# Changing a minibinder against a nucleotidyltransferase family protein

The target is a nucleotidyltransferase family protein from the Terrabacteria group.

Target sequence: MAWPNLDPILKPINWAVIGGVATRLYMPERSTDDFDIAVNVADALSVRQRLADNGYAYKGELSIGGSAWQDKTGLDIDVIEGYEQWWPEALAQAQNNRDQQGLPIIPLPYLVLLKLKAGRLVDFGDLGKVLGIADEQMLNQVRSVIAKYSPNDREDLESLIYLGKLEVDNAS

Starting binder: RLREEKRDAFMRIFKRRYRKMRDRNGENGGYTEEDFLKDFEEFYQAFFGEEYAEEFFEELREYMR

Predicted structure:
């Protein structure tokens, strides 16, 4: 499924696709109906103005910080307005981390960080799968980001890596 | 042996996440132990299937008591 590319609306503001659509860069594609993106909270007002000026309908505030919108076709778009100190770096890296459509995708270490901090167990299935596929260089980057920004999640990270590797090896 | 290693990994994740849920006290937004167990079952099924779930989930319930 093709998702909207917001570069024409948002450049030069750094943005990234997150959530379910982002996982397709890191694991076999699975179906999702939601389009979630993130921007730095410092850019939030500008992003909101640009969406409104380009035909997006404002639908309300997100409880986790951000805004919900709908485009002209009825597609719901959630815009996370990230306040953590790591968002500027993650968003800058996303500009060079593009999927086949050219969408900027949150780098895997920060996708893992987001999902571990949210703590929803239903996300742990996807985490194990992407971590089982990732090469060691990528896993070391994930470990570094988690150690720095969510050290209490290091044990769960290692358990998910272990589980994902067992699943990949289970092919025999 | 492979199933046993997966089971041990799931048990370690369960214990750490259950403790974190208990430590939040009232900040869970109405998220109950029943909700936690249901969500963990979905995670388990993504990797293990249903075949061994009953005995494993009885063990999890014992841990939560």

All structures and binding outcomes here are computed estimates, and none has been measured.

## p.Phe43Arg

Binder Phe43, in helix 2, rests against target Phe124, Gly125, Leu160 and Leu163. The predicted effect of p.Phe43Arg is a large decrease in binding. The mutant cannot be placed reliably on the target, probably because this greasy patch offers nothing to offset a buried charge. The starting design remains the parent.

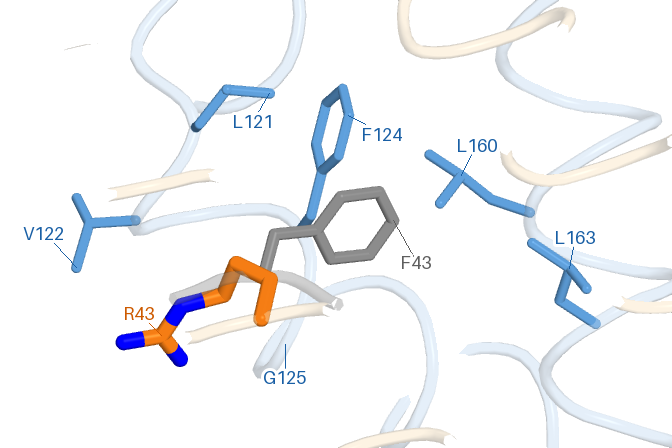
The p.Phe43Arg change (old side chain gray, new orange) is shown with target residues in blue, including Phe124, Leu160 and Leu163. Dashes in these pictures mark polar contacts in a single prediction; some don't hold up in repeat predictions, and the text doesn't count them.

## p.Phe40Lys and p.Phe43Ile

Both changes replace helix 2 rings: Phe40 touches target Leu121, and Phe43 covers the patch around target Phe124. Applied to the parent, they are predicted to disfavor binding. Lys40 only grazes Leu121, while Ile43 shifts to target Leu121 and Val122. Lost nonpolar coverage at either site could be responsible.

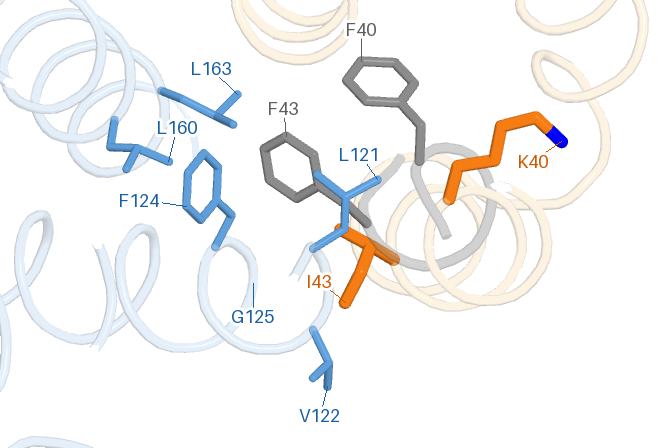
The p.Phe43Ile and p.Phe40Lys changes are shown near target Leu121, Val122 and Phe124.

## p.Ile13His, p.Arg17Met, p.Glu42Leu and p.Phe43Thr

In helix 1, Ile13 contacts target Phe124, Ser159 and Leu160, and Arg17 forms salt bridges with target Asp153 and Asp156. Glu42 touches target Val122, beside Phe43. Versus the parent, this mutant is expected to be a much weaker binder. No dependable complex emerges. Removing charge pairing and hydrophobic bulk together is a plausible cause, though no change is isolated.

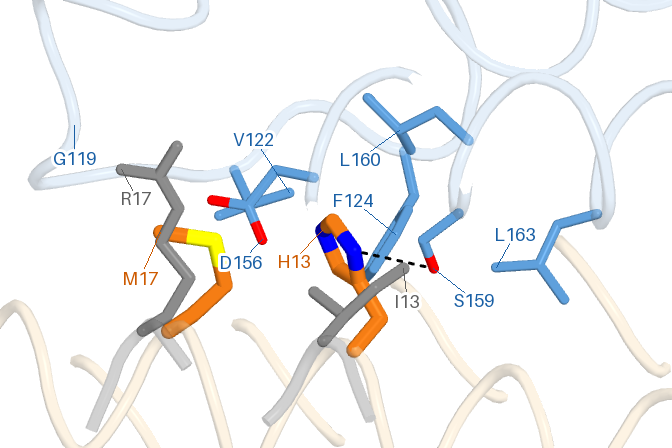
The p.Ile13His and p.Arg17Met changes are shown near target Phe124, Asp156 and Leu160.

## p.Glu5Ile and p.Phe40Lys

Binder Glu5, in helix 1, lies against target Tyr162, and Phe40 against target Leu121. In this mutant, modelled recognition of the target is far poorer than in the parent. Its placement is uncertain, leaving no contacts to explain the result. Both mutants carrying Lys40 fare badly, which casts suspicion on that lysine.

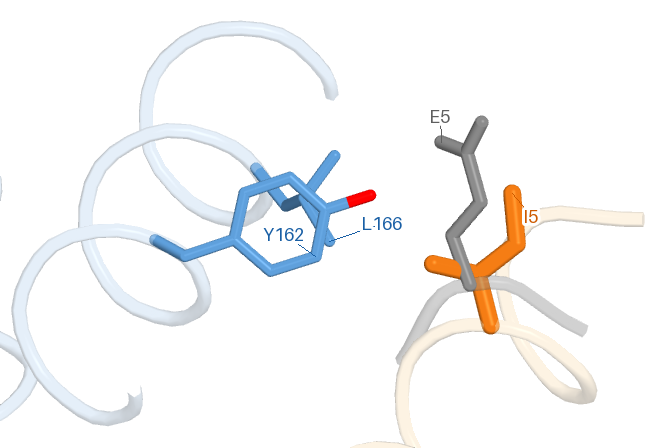
The p.Glu5Ile change is shown beside target Tyr162 and Leu166.

## p.Glu5Leu and p.Ala53Trp

Glu5 again gives way at target Tyr162, along with Ala53, a loop residue without steady target contact. With these changes, the binder is predicted to bind more strongly. Leu5 meets target Leu166, Trp53 makes no lasting contact, and binder Arg17 gains a hydrogen bond to the backbone of target Gly119. Pairing leucine with leucine may help, but an indirect effect of Trp53 is possible. This mutant becomes the parent.

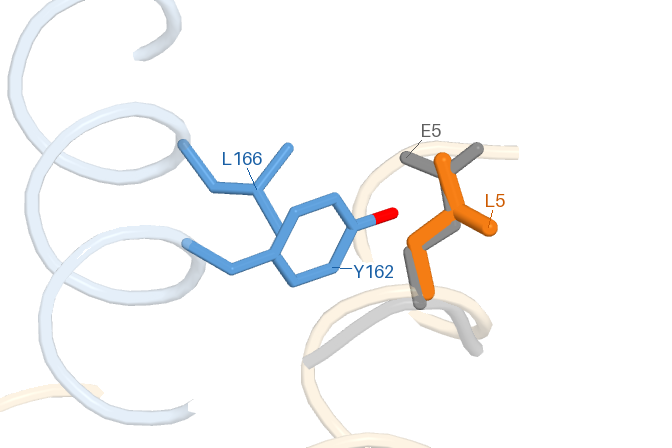
The p.Glu5Leu change is shown beside target Tyr162 and Leu166.

## p.Glu42Ile and p.Phe43Tyr

In the new parent, Glu42 just brushes target Val122, and Phe43 holds its original patch. The computed result of changing both is a large drop in binding. Ile42 settles against Val122, but Tyr43 touches target Leu121 and Phe124, leaving Gly125, Leu160 and Leu163. Its hydroxyl may be hard to accommodate in that nonpolar site.

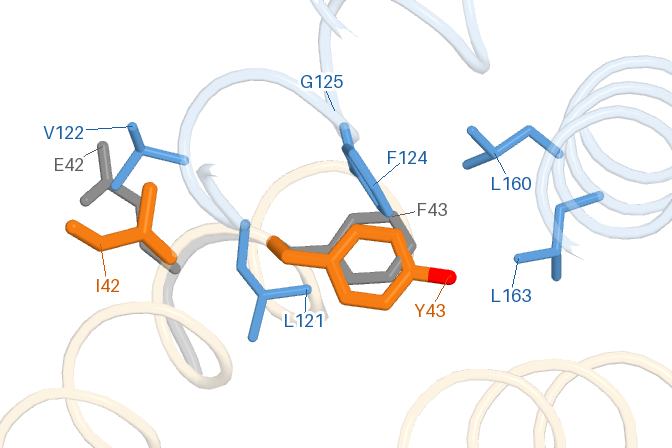
The p.Phe43Tyr and p.Glu42Ile changes are shown near target Leu121, Val122 and Phe124.

## p.Phe43Leu

Here only Phe43 changes, at the patch spanning target Phe124 to Leu163. Applied to the parent, p.Phe43Leu disfavors predicted binding. Leu43 retains only Phe124, and binder Phe47 slips off target Gly125 and Lys129. With these neighbors, the smaller side chain seems to fill the space less well.

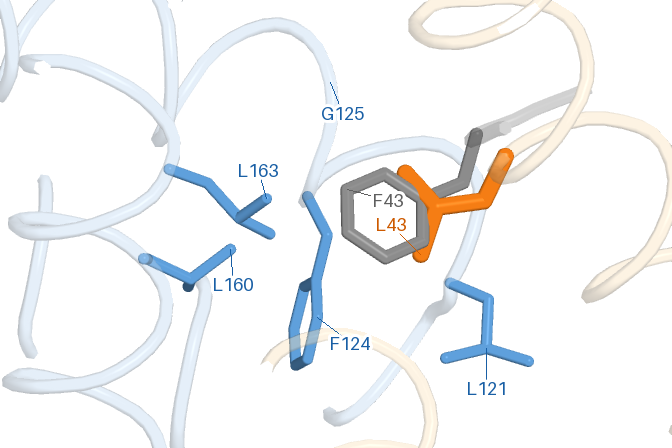
The p.Phe43Leu change is shown near target Phe124, Leu160 and Leu163.

## p.Lys20Tyr and p.Phe43Leu

The same change at Phe43 is joined by one at Lys20, which pairs with target Asp153 and Asp156 from helix 1. This mutant is predicted to be a weaker binder than the parent. Tyr20 finds no steady partner, and Leu43 again reaches only target Phe124. Since Leu43 alone is already unfavorable, the cost of the lost salt bridges is unclear.

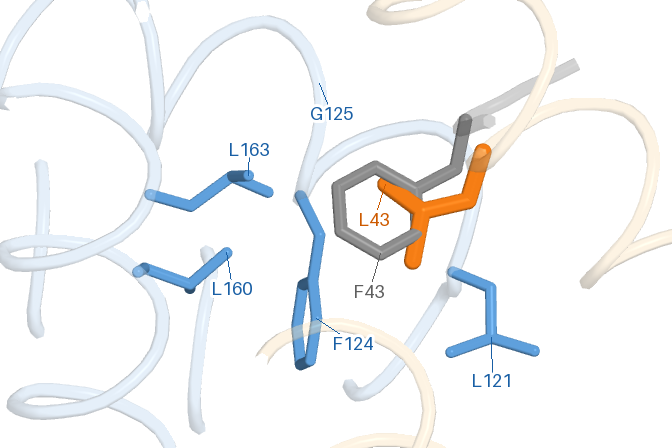
The p.Phe43Leu change is shown with target Leu121, Phe124 and Leu163.

## p.Lys6Asn and p.Ile13Leu

Binder Lys6 lies along target Leu163 and Leu166 and pairs with Glu167, while Ile13 touches target Phe124 and Ser159. Predicted recognition in this mutant is poorer than in the parent. Asn6 keeps only Leu166, and Leu13 adds target Asp156. Short, neutral asparagine cannot replace the salt bridge, a likely cost, although Leu13 may also contribute.

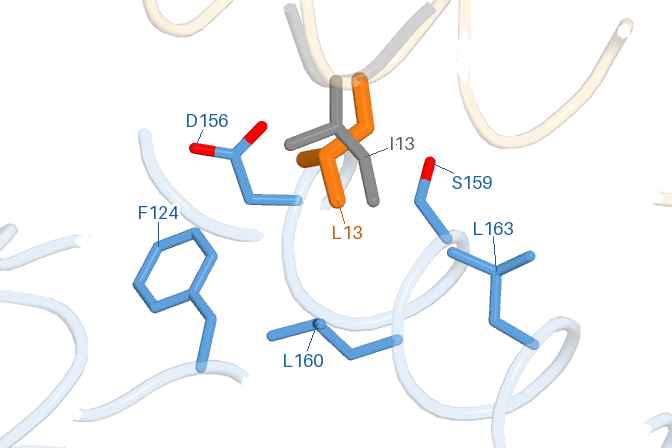
The p.Ile13Leu change is shown near target Phe124, Asp156 and Ser159.

## p.Ile13Lys and p.Phe47Arg

Ile13 sits against target Phe124 and Ser159, and Phe47, in helix 2, spans target Gly125, Gly128, Lys129, Leu163 and Glu167. So changed, the binder is expected to bind far less strongly. No trustworthy arrangement is found. Both changes bring positive charge onto largely nonpolar surface, and Arg47 may also repel Lys129.

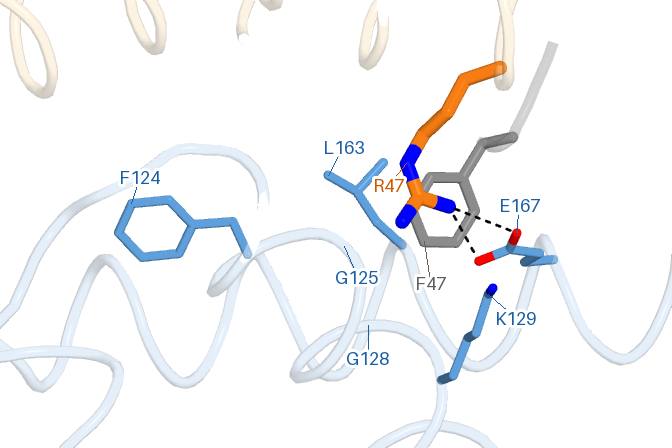
The p.Phe47Arg change is shown near target Gly125, Lys129, Leu163 and Glu167.

## p.Phe10Leu and p.Phe43Leu

Phe10, in helix 1, and Phe43, in helix 2, both touch target Leu163. The predicted effect of replacing them with leucine is an increase in binding. Leu10 keeps Leu163 and Leu43 contacts target Phe124, while binder Ile13 gains target Leu160 and binder Ala46 gains target Gly125.

Because p.Phe43Leu alone is unfavorable in the same parent, Leu10 makes the difference in this pairing, perhaps by letting the helices settle differently. Both changes are carried forward.

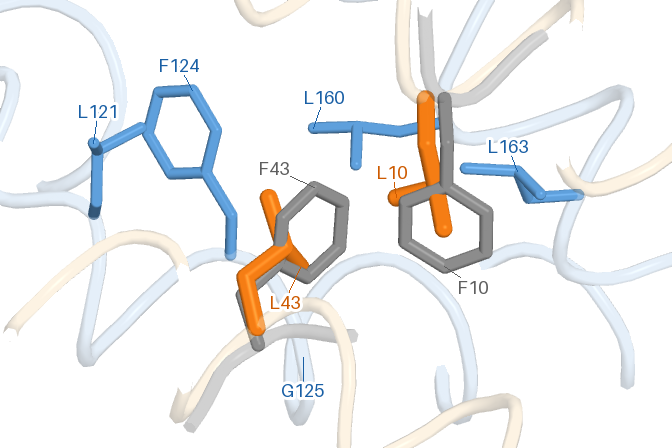
The p.Phe43Leu and p.Phe10Leu changes are shown near target Phe124, Leu160 and Leu163.

## p.Lys20Arg

Binder Lys20 hydrogen-bonds to the backbone of target Asn152 and pairs with Asp153 and Asp156. Applied to the parent, p.Lys20Arg is computed to favor binding. Arg20 gives up Asp156 but keeps the other links and leans against Asn152. Binder Arg17 also gains a hydrogen bond to the backbone of target Leu116. Arginine's broad charged tip may suit this acidic edge better. This mutant is the new parent.

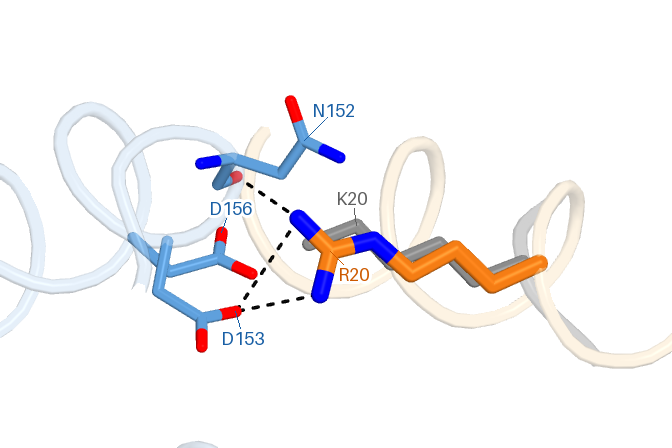
The p.Lys20Arg change is shown with target Asn152, Asp153 and Asp156.

## p.Arg1Ser, p.Leu2Val, p.Glu42Val and p.Ala46Ser

Binder Arg1 has no steady partner, Leu2 touches target Leu166 and Asn170, Glu42 touches target Val122, and Ala46 touches target Gly125. Versus the parent, this mutant is predicted to be the stronger binder. Ser1 stays free, Val2 retains only Asn170, and Val42 and Ser46 keep the same partners. The contacts do not explain the gain, though valine is a reasonable match for Val122. All these changes are kept.

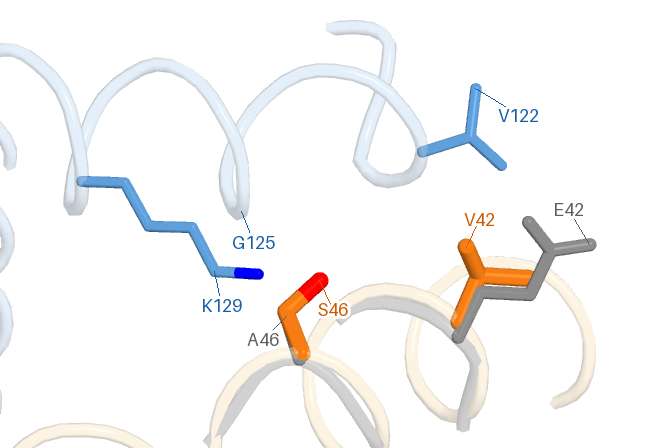
The p.Ala46Ser and p.Glu42Val changes are shown with target Val122, Gly125 and Lys129.

## p.Ala9Pro, p.Arg12Tyr, p.Phe40Met and p.Val42Phe

Binder Ala9 touches target Leu163, and Arg12 skims target Ser159 and Tyr162. Phe40 and Val42 meet target Leu121 and Val122, respectively. Modelled recognition in this mutant is far poorer than in the parent. Pro9 adds Tyr162 and Phe42 keeps Val122, but Tyr12 loses touch and Met40 scarcely reaches Leu121. Proline may distort helix 1, although the blame cannot be assigned to one change.

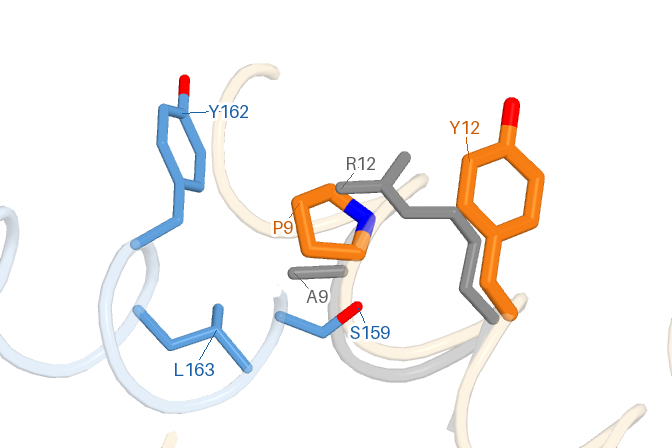
The p.Ala9Pro and p.Arg12Tyr changes are shown with target Ser159, Tyr162 and Leu163.

## p.Phe40Val

Phe40, resting on target Leu121, now changes alone. With p.Phe40Val, the binder is expected to bind less strongly. Val40 makes only glancing contact with Leu121, and binder Ala9 and Leu10 lose target Leu163. The ring probably both covers Leu121 and supports the binder's helices, consistent with the poor showing of Lys40 and Met40.

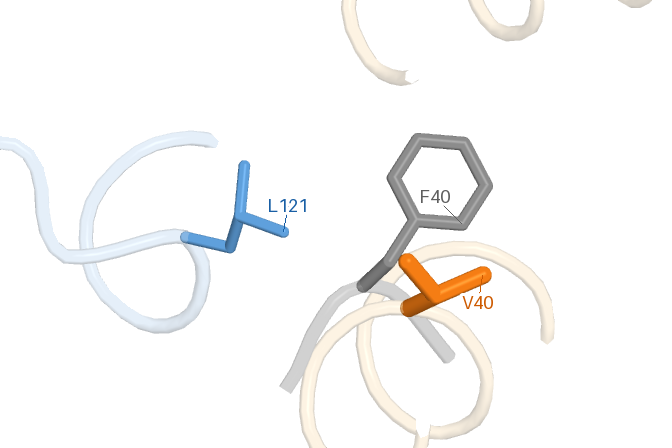
The p.Phe40Val change is shown beside target Leu121.

## p.Ala9Met

Binder Ala9 offers only a methyl group to target Leu163. The predicted effect of p.Ala9Met on binding is essentially none. Met9 extends to target Ser159 and Tyr162 as well, but confining a flexible side chain may offset the added contact. The parent keeps Ala9.

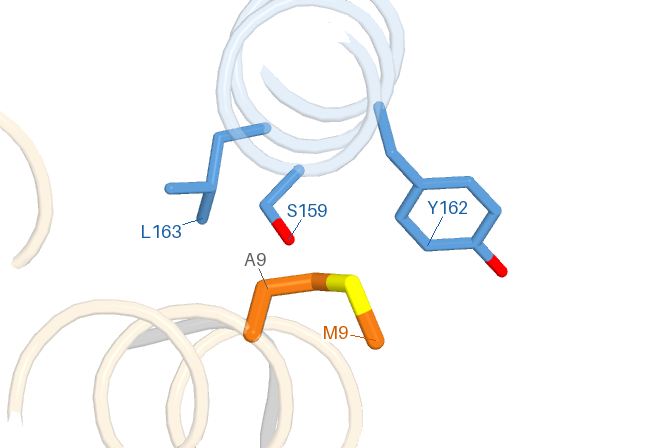
The p.Ala9Met change is shown with target Ser159, Tyr162 and Leu163.

## The resulting design

The best design carries p.Arg1Ser, p.Leu2Val, p.Glu5Leu, p.Phe10Leu, p.Lys20Arg, p.Glu42Val, p.Phe43Leu, p.Ala46Ser and p.Ala53Trp. It is predicted to bind far better than the starting design, with a confidently modelled interface.

Final binder: SVRELKRDALMRIFKRRYRRMRDRNGENGGYTEEDFLKDFEVLYQSFFGEEYWEEFFEELREYMR

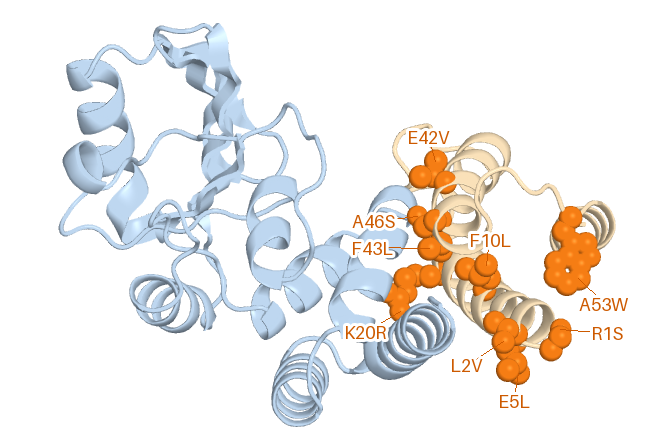
The whole final complex is shown with the target pale blue, the binder pale orange and side chains that differ from the start as orange spheres.

## What the predictions favor

The predictions favor a nonpolar center, with binder Leu10, Ile13, Leu43 and Phe47 covering target Phe124, Gly125, Leu160 and Leu163. Leucine at 43 is favored only alongside leucine at 10. On the flanks, the best design keeps Phe40 over target Leu121, Val42 against target Val122, and Leu5 against target Tyr162 and Leu166.

Positive charge suits the acidic rim: binder Arg16, Arg17 and Arg20 face target Asp153 and Asp156, and binder Lys6 pairs with target Glu167.

The predictions argue against charge at binder position 43 and against replacing Phe40. On the less direct evidence of combined changes, they also discourage polar side chains at 13, 43 or 47, proline within helix 1, and removal of the rim's salt bridges.